# Nanobody mutations at a surface of dihydrofolate reductase

Target, dihydrofolate reductase from Phyllobacteriaceae: MKHTVVRVMCAIGQSGQLGLDGGLPWEGNRAPIYRADVARFFELTRGHVLLAGPKTIASVPDYARTDRELVVVRSSMDPEETLSRFAGRIVFIGGGPPVWDAYARFVSHWDITRLPYDGPADRWFNPNWLLGKT

Starting binder, a nanobody (VHH): QVQLVETGGGLVQPGGSLRLSCTASGFTFSTSIMTWYRQAPGKQRELVAVINGSGDLINYTDSVRGRFTISRDNTKNMVYLQMNSLKPEDTAVYYCNVAFGGSWGQGTQVTVSS

Modelled complex:
Amino acid sequence: MKHTVVRVMCAIGQSGQLGLDGGLPWEGNRAPIYRADVARFFELTRGHVLLAGPKTIASVPDYARTDRELVVVRSSMDPEETLSRFAGRIVFIGGGPPVWDAYARFVSHWDITRLPYDGPADRWFNPNWLLGKT
Amino acid sequence: QVQLVETGGGLVQPGGSLRLSCTASGFTFSTSIMTWYRQAPGKQRELVAVINGSGDLINYTDSVRGRFTISRDNTKNMVYLQMNSLKPEDTAVYYCNVAFGGSWGQGTQVTVSS
Repeated sequence: MKHTVVRVMCAIGQSGQLGLDGGLPWEGNRAPIYRADVARFFELTRGHVLLAGPKTIASVPDYARTDRELVVVRSSMDPEETLSRFAGRIVFIGGGPPVWDAYARFVSHWDITRLPYDGPADRWFNPNWLLGKT
Repeated sequence: QVQLVETGGGLVQPGGSLRLSCTASGFTFSTSIMTWYRQAPGKQRELVAVINGSGDLINYTDSVRGRFTISRDNTKNMVYLQMNSLKPEDTAVYYCNVAFGGSWGQGTQVTVSS
């Protein structure tokens, strides 16, 4: 009776910023705090399953593509059936927001890092996700 | 460093009301997602309510929806929880927190009993 353990790790800006123009709002910023967040994400997800939308999976750097299981999800896939494939594993839901909408009710832990970014965004963290809702 | 101080708990009869307050410091309050949690004896701490920085996104766990109201005052760095139609199962220590996992305060005890 093994369960799939479902977790999220995500970073937000000061106002909850998650995305801008299909990427991270702080994309291209080489300040150590942003690079450290990326490094922490790939270290802590090493050896586990990373389940995310096509754009997010495509953005995974080469060094992180061989030491974890990458799973692309699409809106046609049933979340409960999809997660059942990973019994006994830890699955990190890597977003974007539509994927988190679909999987929030299964997430047992949100590991949220708040970065000092205070600039523009076109996607924001949805507080309803913390309650497993949309 | 993040500090959160909860007040307003007490003993009330079923059907009664209480208003909890949370004073926050050590972070940029006005843009932060704030939460209320509760922990009943022998149970895990559970999320009760969430509110975003502007106050235009609010949600509740199903067991309190329609009875509890979360609100905030960004000029005072305060979060509130108005609790109406209280039931014995609402008995718990109540904690506020910031969504990115700040420090826990002492909490405030709410006891609903005849």

Residues are numbered sequentially along each chain, without an antibody numbering scheme. The site on the target spans strand residues Ile12 and Ile112 to Arg114, helical residues Pro127, Asn128, Leu130 and Leu131, and loop residues Gln14, Ser15, Asp118, Phe125 and Lys133.

The binder's CDR1 meets the target's Gln14, Ser15, Arg114, Phe125 and Pro127, while CDR2 and framework Leu47 cover the helical residues. CDR3 rests against target Ile112 and Arg114, and the binder's Asp62 forms a salt bridge with target Lys133.

All structures, and all effects of mutations on binding, come from computation rather than experiment. Each trial mutates the parent, the best design up to that point, and is compared with it.

## Trial 1: F27M, N59E, F100A

With F27M, N59E and F100A, predicted binding is much weaker. In the parent, binder Asn59 hydrogen-bonds to target Asn128, Phe100 lies against target Ile112 and Arg114, and Phe27 only grazes Arg114. Adding a charge at 59 or removing the ring at 100 could disturb these contacts, but the variant has no reliable pose to show it.

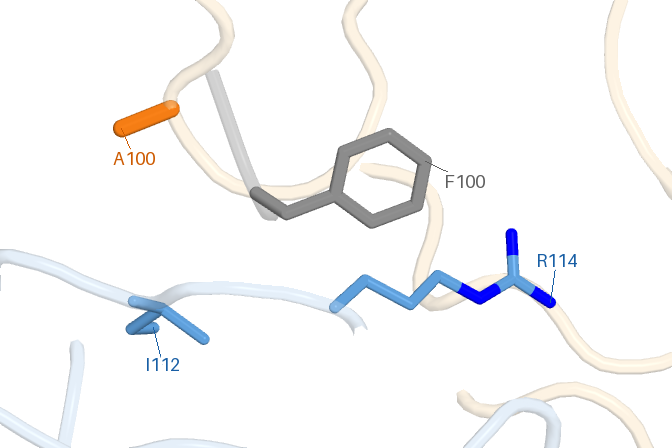
F100A is overlaid on the parent's pose near target Ile112 and Arg114, with the old side chain gray, the new one orange and target residues blue. Throughout, dashed lines are the polar contacts of just the one model drawn; some don't hold up in repeat predictions, and the text doesn't count them.

## Trial 2: T31Q, L57I

T31Q and L57I together are predicted to be highly damaging. The binder's Thr31 in CDR1 hydrogen-bonds to the backbone of target Gln14 and touches Ser15, while Leu57 in CDR2 rests on target Pro127. The longer glutamine may fit poorly against that loop, although the variant cannot be placed with confidence.

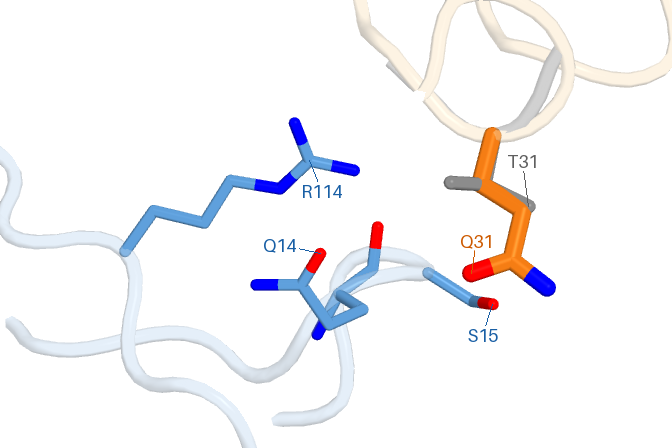
T31Q is overlaid on the parent's pose beside target Gln14, Ser15 and Arg114.

## Trial 3: S32Y, I58G

S32Y with I58G is predicted to destabilize the complex. Binder Tyr32 keeps the serine's hydrogen bond to target Arg114 and adds packing against it, whereas Gly58 gives up a marginal contact with target Asn128. The binder shifts, bringing Phe100 onto target Phe125 and Leu130 but pulling Leu57 off Pro127. That loss may outweigh the gains.

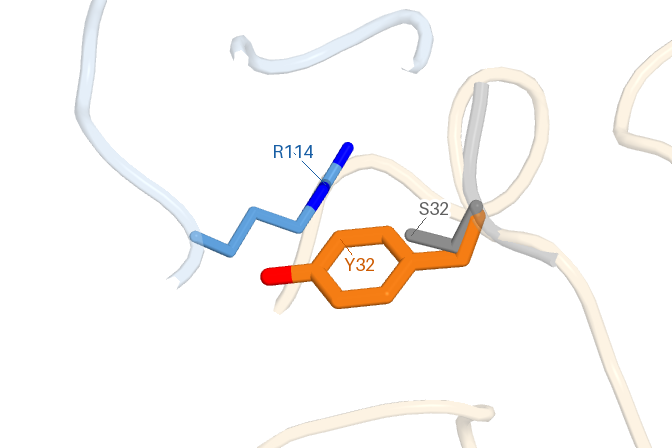
S32Y is shown with target Arg114.

## Trial 4: T31Y, V50M

Combining T31Y and V50M makes predicted binding far weaker, and no dependable pose emerges. The parent places Thr31 against target Gln14 and Ser15, and Val50 of CDR2 against target Pro127 and Leu130. Both replacements are larger, so crowding at either position is plausible.

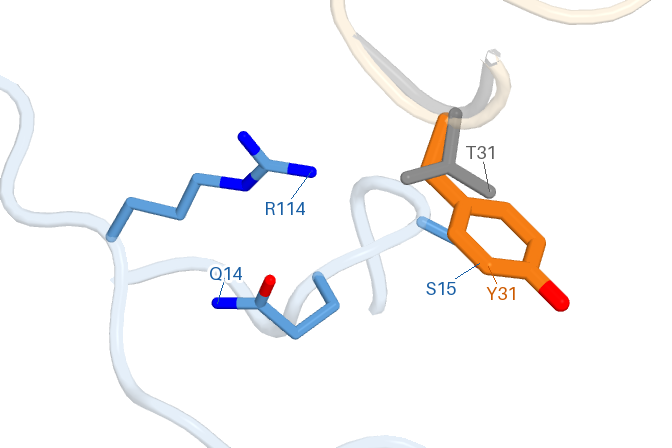
T31Y is superimposed on the parent's pose near target Gln14, Ser15 and Arg114.

## Trial 5: V50Y, F100D

V50Y and F100D are predicted to destabilize the complex severely. Tyrosine puts a bulky ring where binder Val50 meets target Pro127 and Leu130. Aspartate might pair with target Arg114, but it also brings charge toward nonpolar Ile112. With the pose unresolved, these explanations remain tentative.

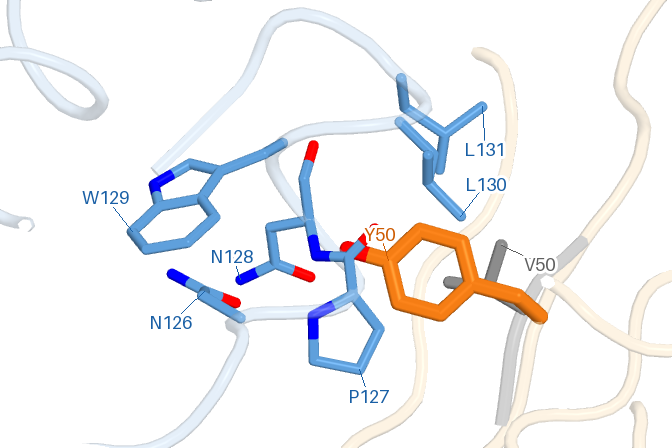
V50Y is overlaid on the parent's pose beside target residues Asn126 to Leu131.

## Trial 6: L57F, F100W

For L57F plus F100W, predicted binding is again much weaker. Both mutations enlarge hydrophobic binder side chains, one on target Pro127 and the other on target Ile112 and Arg114. The variant lacks a credible pose, which suggests that at least one of these spots cannot accommodate the larger ring.

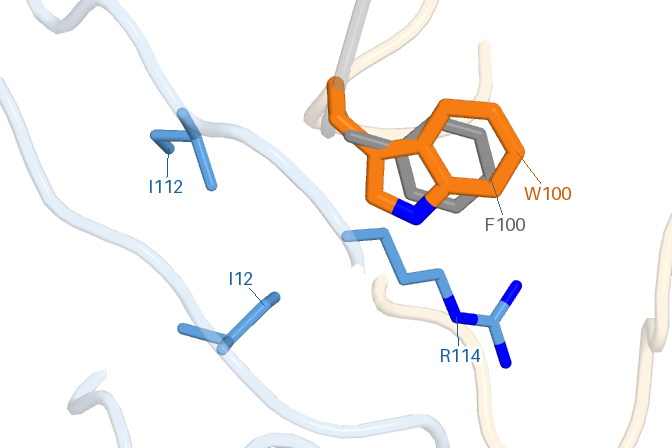
F100W is placed on the parent's pose near target Ile12, Ile112 and Arg114.

## Trial 7: S54G, I58T, G102D

S54G, I58T and G102D are jointly predicted to be damaging, and the pose becomes uncertain. Binder Ser54 and Gly102 have no persistent contact with the target, and Ile58 only brushes target Asn128. The contacts do not explain this result; an effect on CDR2 or CDR3 conformation is possible.

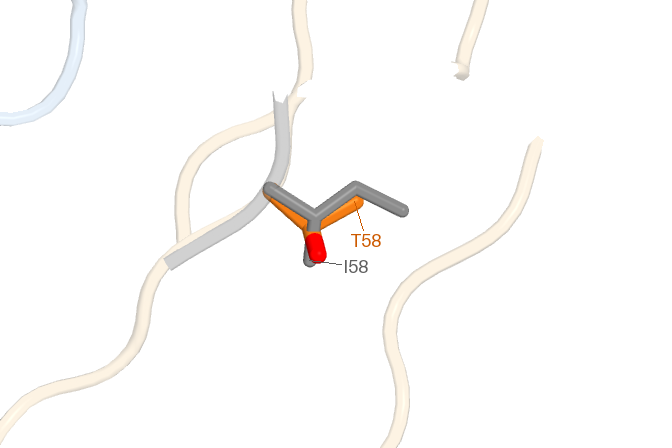
I58T is shown, with no target residue close enough to be drawn.

## Trial 8: T28K, V50L, L57I

T28K, V50L and L57I are predicted to stabilize the complex, and this variant becomes the parent. Where binder Thr28 only skimmed target Gln14 and Arg114, Lys28 forms a salt bridge with target Asp118. Leu50 keeps target Pro127 and trades Leu130 for Leu131, and Ile57 stays on Pro127. The binder's Phe100 leaves Arg114 and gains Phe125 and Leu130.

The charge pair and the rearranged nonpolar packing may both contribute. Isoleucine can evidently work at 57, which casts suspicion on T31Q in trial 2.

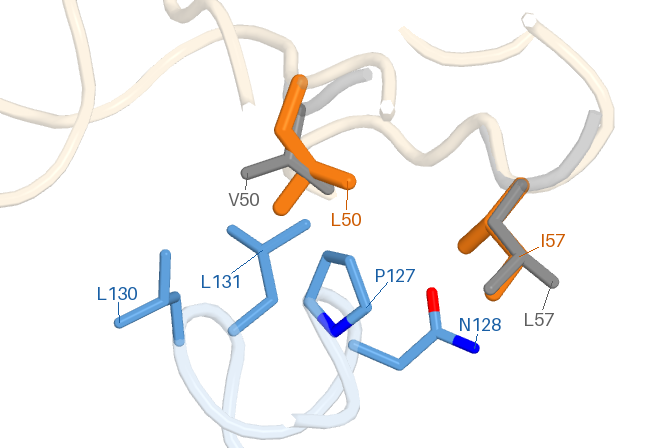
V50L and L57I are shown with target Pro127, Asn128, Leu130 and Leu131.

## Trial 9: T31Y, I33E

The pair T31Y and I33E is predicted to be very damaging and yields no trustworthy pose. Binder Thr31 touches target Ser15, and Ile33 lies on target Phe125 and Pro127. Burying glutamate against these nonpolar rings would probably be costly, and tyrosine at 31 also accompanied the loss in trial 4.

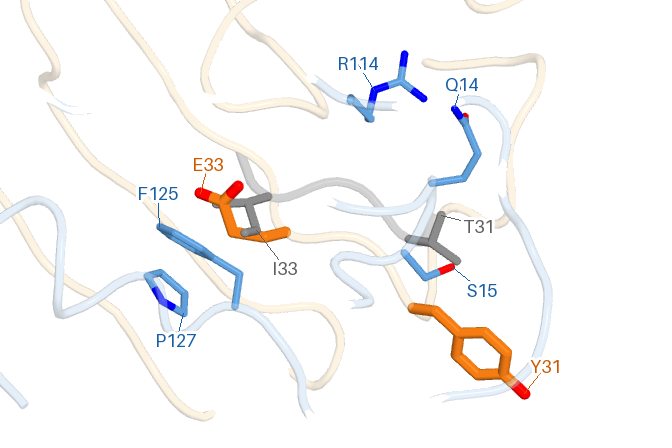
I33E and T31Y are shown near target Gln14, Ser15, Arg114, Phe125 and Pro127.

## Trial 10: L50F, F100R

L50F with F100R gives far weaker predicted binding. In this parent, binder Phe100 sits among target Ile12, Ile112, Phe125 and Leu130, a nonpolar setting that, with Arg114 nearby, seems ill suited to arginine. Phenylalanine at 50 may also crowd target Pro127 and Leu131. No reliable pose is available to test either idea.

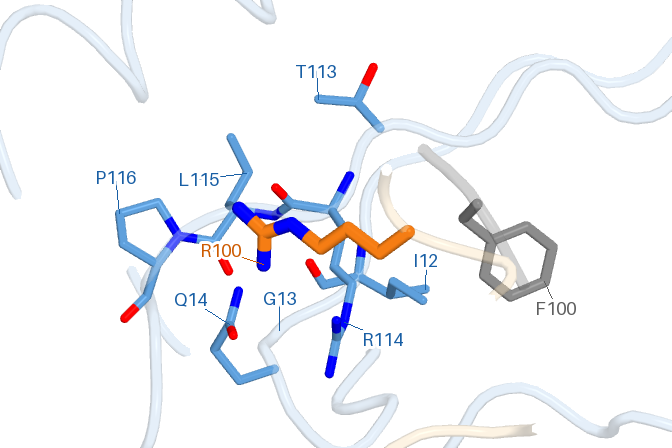
F100R is overlaid on the parent's pose near target Ile12 to Gln14 and Thr113 to Pro116.

## Trial 11: I33M, V98Q

I33M and V98Q are predicted to destabilize the complex sharply, leaving its arrangement undefined. Methionine replaces the branched binder side chain on target Phe125 and Pro127 with a flexible one. Glutamine adds length and polarity at a CDR3 position that only grazes target Arg114. Either could loosen the fit.

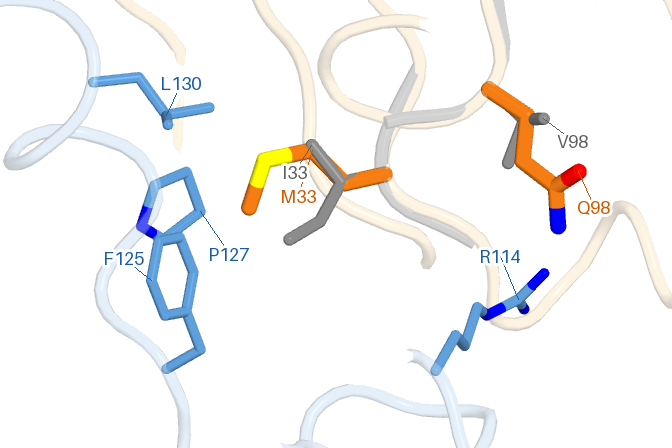
I33M and V98Q are superimposed on the parent's pose near target Arg114, Phe125, Pro127 and Leu130.

## Trial 12: K28T, I58T

Under K28T and I58T, predicted binding is much weaker and the pose is in doubt. Threonine at binder position 28 cannot form the salt bridge with target Asp118. However, I58T, at the fringe of target Asn128, was also part of the loss in trial 7, so the lysine's importance is not established.

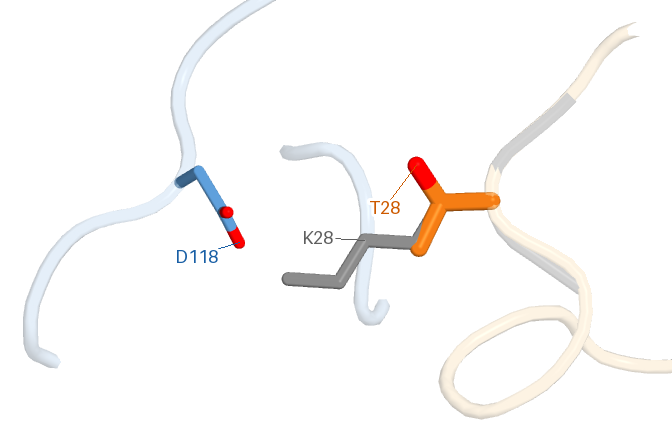
K28T is overlaid on the parent's pose beside target Asp118.

## Trial 13: L50V, I57L, A99V

L50V, I57L and A99V are predicted to be tolerated, with about the same result as the parent, which is kept. Binder Val50 and Leu57 both touch target Pro127, although position 50 loses Leu131. Val99 in CDR3 lightly meets target Ile12, Arg114 and Leu130, where alanine made no lasting contact. Binder Thr31 exchanges packing on target Ser15 for a hydrogen bond, and the Lys28 salt bridge disappears. Gains and losses may cancel.

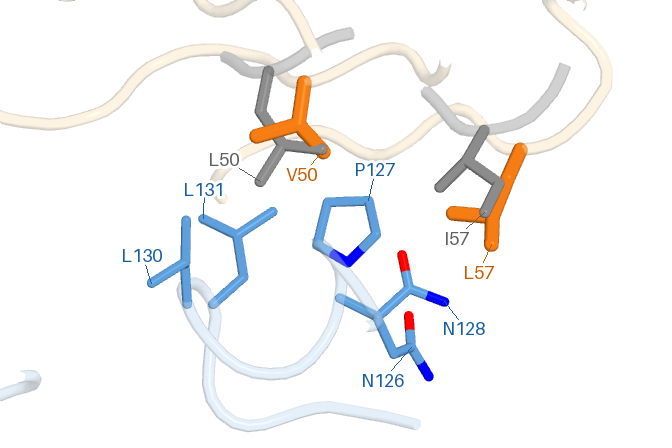
L50V and I57L are shown with target Asn126, Pro127, Asn128, Leu130 and Leu131.

## Trial 14: I57V, F100I

I57V together with F100I is predicted to be severely damaging. Valine shortens the binder side chain on target Pro127, and isoleucine changes the shape presented to target Ile12, Ile112, Phe125 and Leu130. No convincing pose results, so preserving hydrophobicity alone appears insufficient.

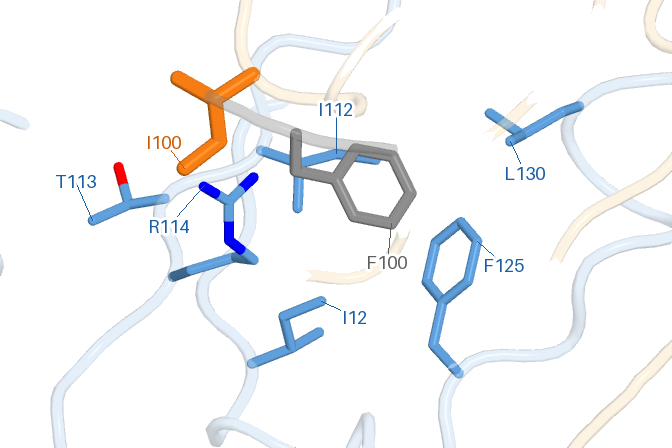
F100I is shown near target Ile12, Ile112 to Arg114, Phe125 and Leu130.

## Trial 15: A99V, G101D

With A99V and G101D, predicted binding is stronger, and both are carried into the new parent. Binder Val99 gains a backbone hydrogen bond to target Arg114, while Asp101, like the glycine, has no stable target contact. Thr31 gains a hydrogen bond to target Ser15. Meanwhile, binder Phe100 loses target Ile12 and Phe125, and Ile33 also leaves Phe125. CDR3 may be settling into a better arrangement along the target strand, though the mutations' shares are unknown.

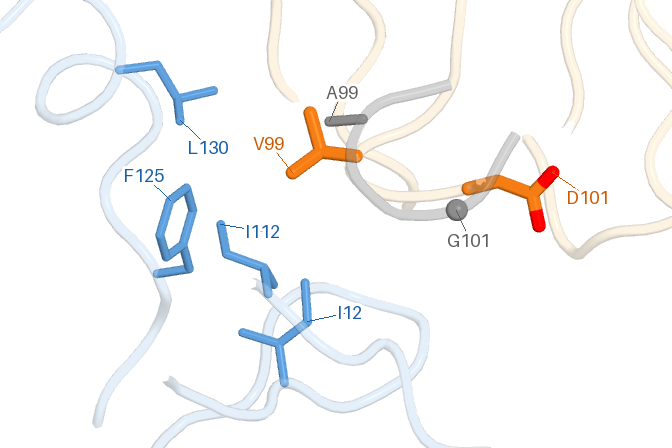
A99V and G101D are shown with target Ile12, Ile112, Phe125 and Leu130.

## Trial 16: L50M, N59H

L50M and N59H are predicted to destabilize the complex greatly, with no well-defined pose. Binder Leu50 lies on target Pro127 and Leu131, and Asn59 hydrogen-bonds to Asn128 while touching Leu131. Histidine may not reproduce that bond's geometry, and methionine at 50 also featured in the loss in trial 4.

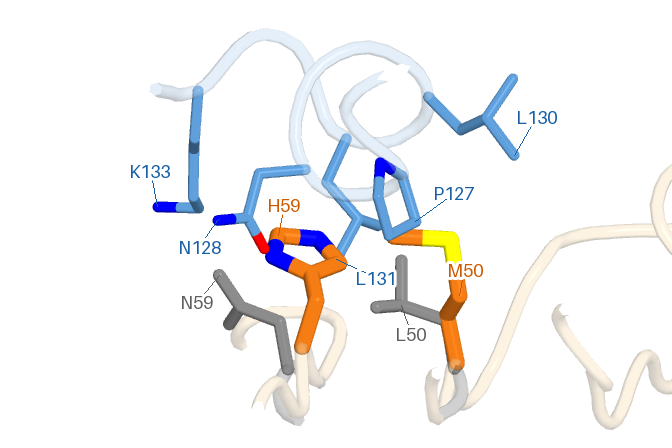
L50M and N59H are overlaid on the parent's pose near target Pro127, Asn128, Leu130, Leu131 and Lys133.

## Trial 17: T31V, F100G

T31V and F100G are predicted to be highly advantageous, and the variant becomes the parent. Binder Val31, similar in shape to threonine, gives up the hydrogen bond to target Ser15 but packs against both Gln14 and Ser15. Gly100 replaces the ring's contact on target Ile112 with a hydrogen bond between its own backbone and that of Arg114.

Glycine's flexibility may let CDR3 approach the strand in a way that other replacements, even alanine, could not. Those were tried with different partners in earlier parents, however, and neither mutation here is tested alone.

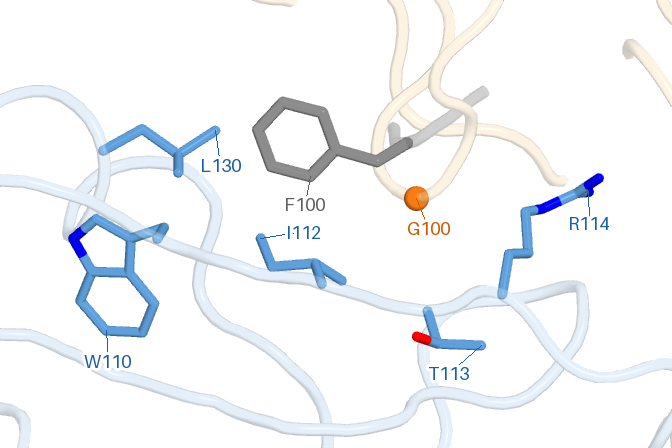
F100G is shown with target Trp110, Ile112, Thr113, Arg114 and Leu130.

## Trial 18: F27K, S32T

F27K and S32T leave predicted binding essentially unchanged, so the parent is retained. Binder Lys27 drops the phenylalanine's faint contact with target Arg114. Thr32 still grazes Arg114 but no longer Gln14, and binder Lys28 loses a backbone hydrogen bond to Arg114. These contacts appear to contribute little here.

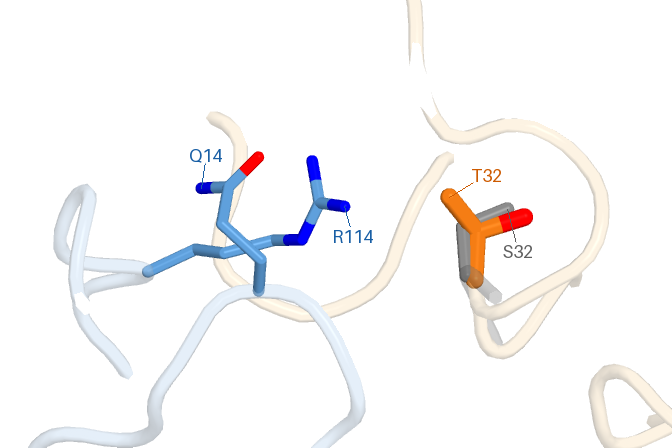
S32T is shown with target Gln14 and Arg114.

## The resulting design

The best design comes from trial 17 and carries T28K, T31V, V50L, L57I, A99V, F100G and G101D. Its predicted binding is far stronger than that of the starting nanobody, and its interface is modelled with confidence.

Final sequence: QVQLVETGGGLVQPGGSLRLSCTASGFKFSVSIMTWYRQAPGKQRELVALINGSGDIINYTDSVRGRFTISRDNTKNMVYLQMNSLKPEDTAVYYCNVVGDGSWGQGTQVTVSS

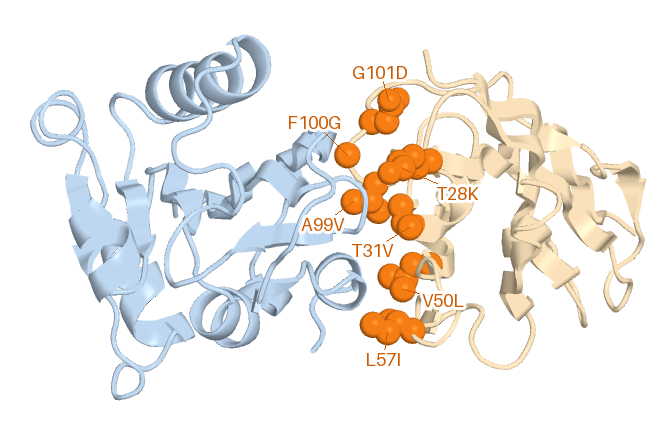
The final complex is shown with the target pale blue, the binder pale orange and the side chains that differ from the start as orange spheres.

## What the target wants from a binder

The predictions favor aliphatic side chains over the target's Pro127, Leu130 and Leu131: binder Ile33, Leu47, leucine or valine at 50, and isoleucine or leucine at 57. Beside them, binder Asn59 supplies a hydrogen bond to target Asn128. Asp62 pairs with target Lys133 despite the like charge of nearby binder Arg65, although neither framework position was varied.

Along the target strand, the favored CDR3 has Val98 against Arg114, Val99 against Ile112 and Gly100 bonded backbone to backbone with Arg114. At target Gln14 and Ser15, the predictions prefer a small branched residue at binder position 31, with valine in the best design. Lys28 is retained, but its salt bridge to target Asp118 is absent from the final model and appears dispensable.

The predictions disfavor variants with glutamine or tyrosine at binder position 31, methionine or aromatic residues at 50, and replacements of Ile33, Ile58 or Asn59. At 100, only phenylalanine and glycine appear in favored designs. Because every trial combines mutations, these preferences are inferences from combinations rather than isolated effects.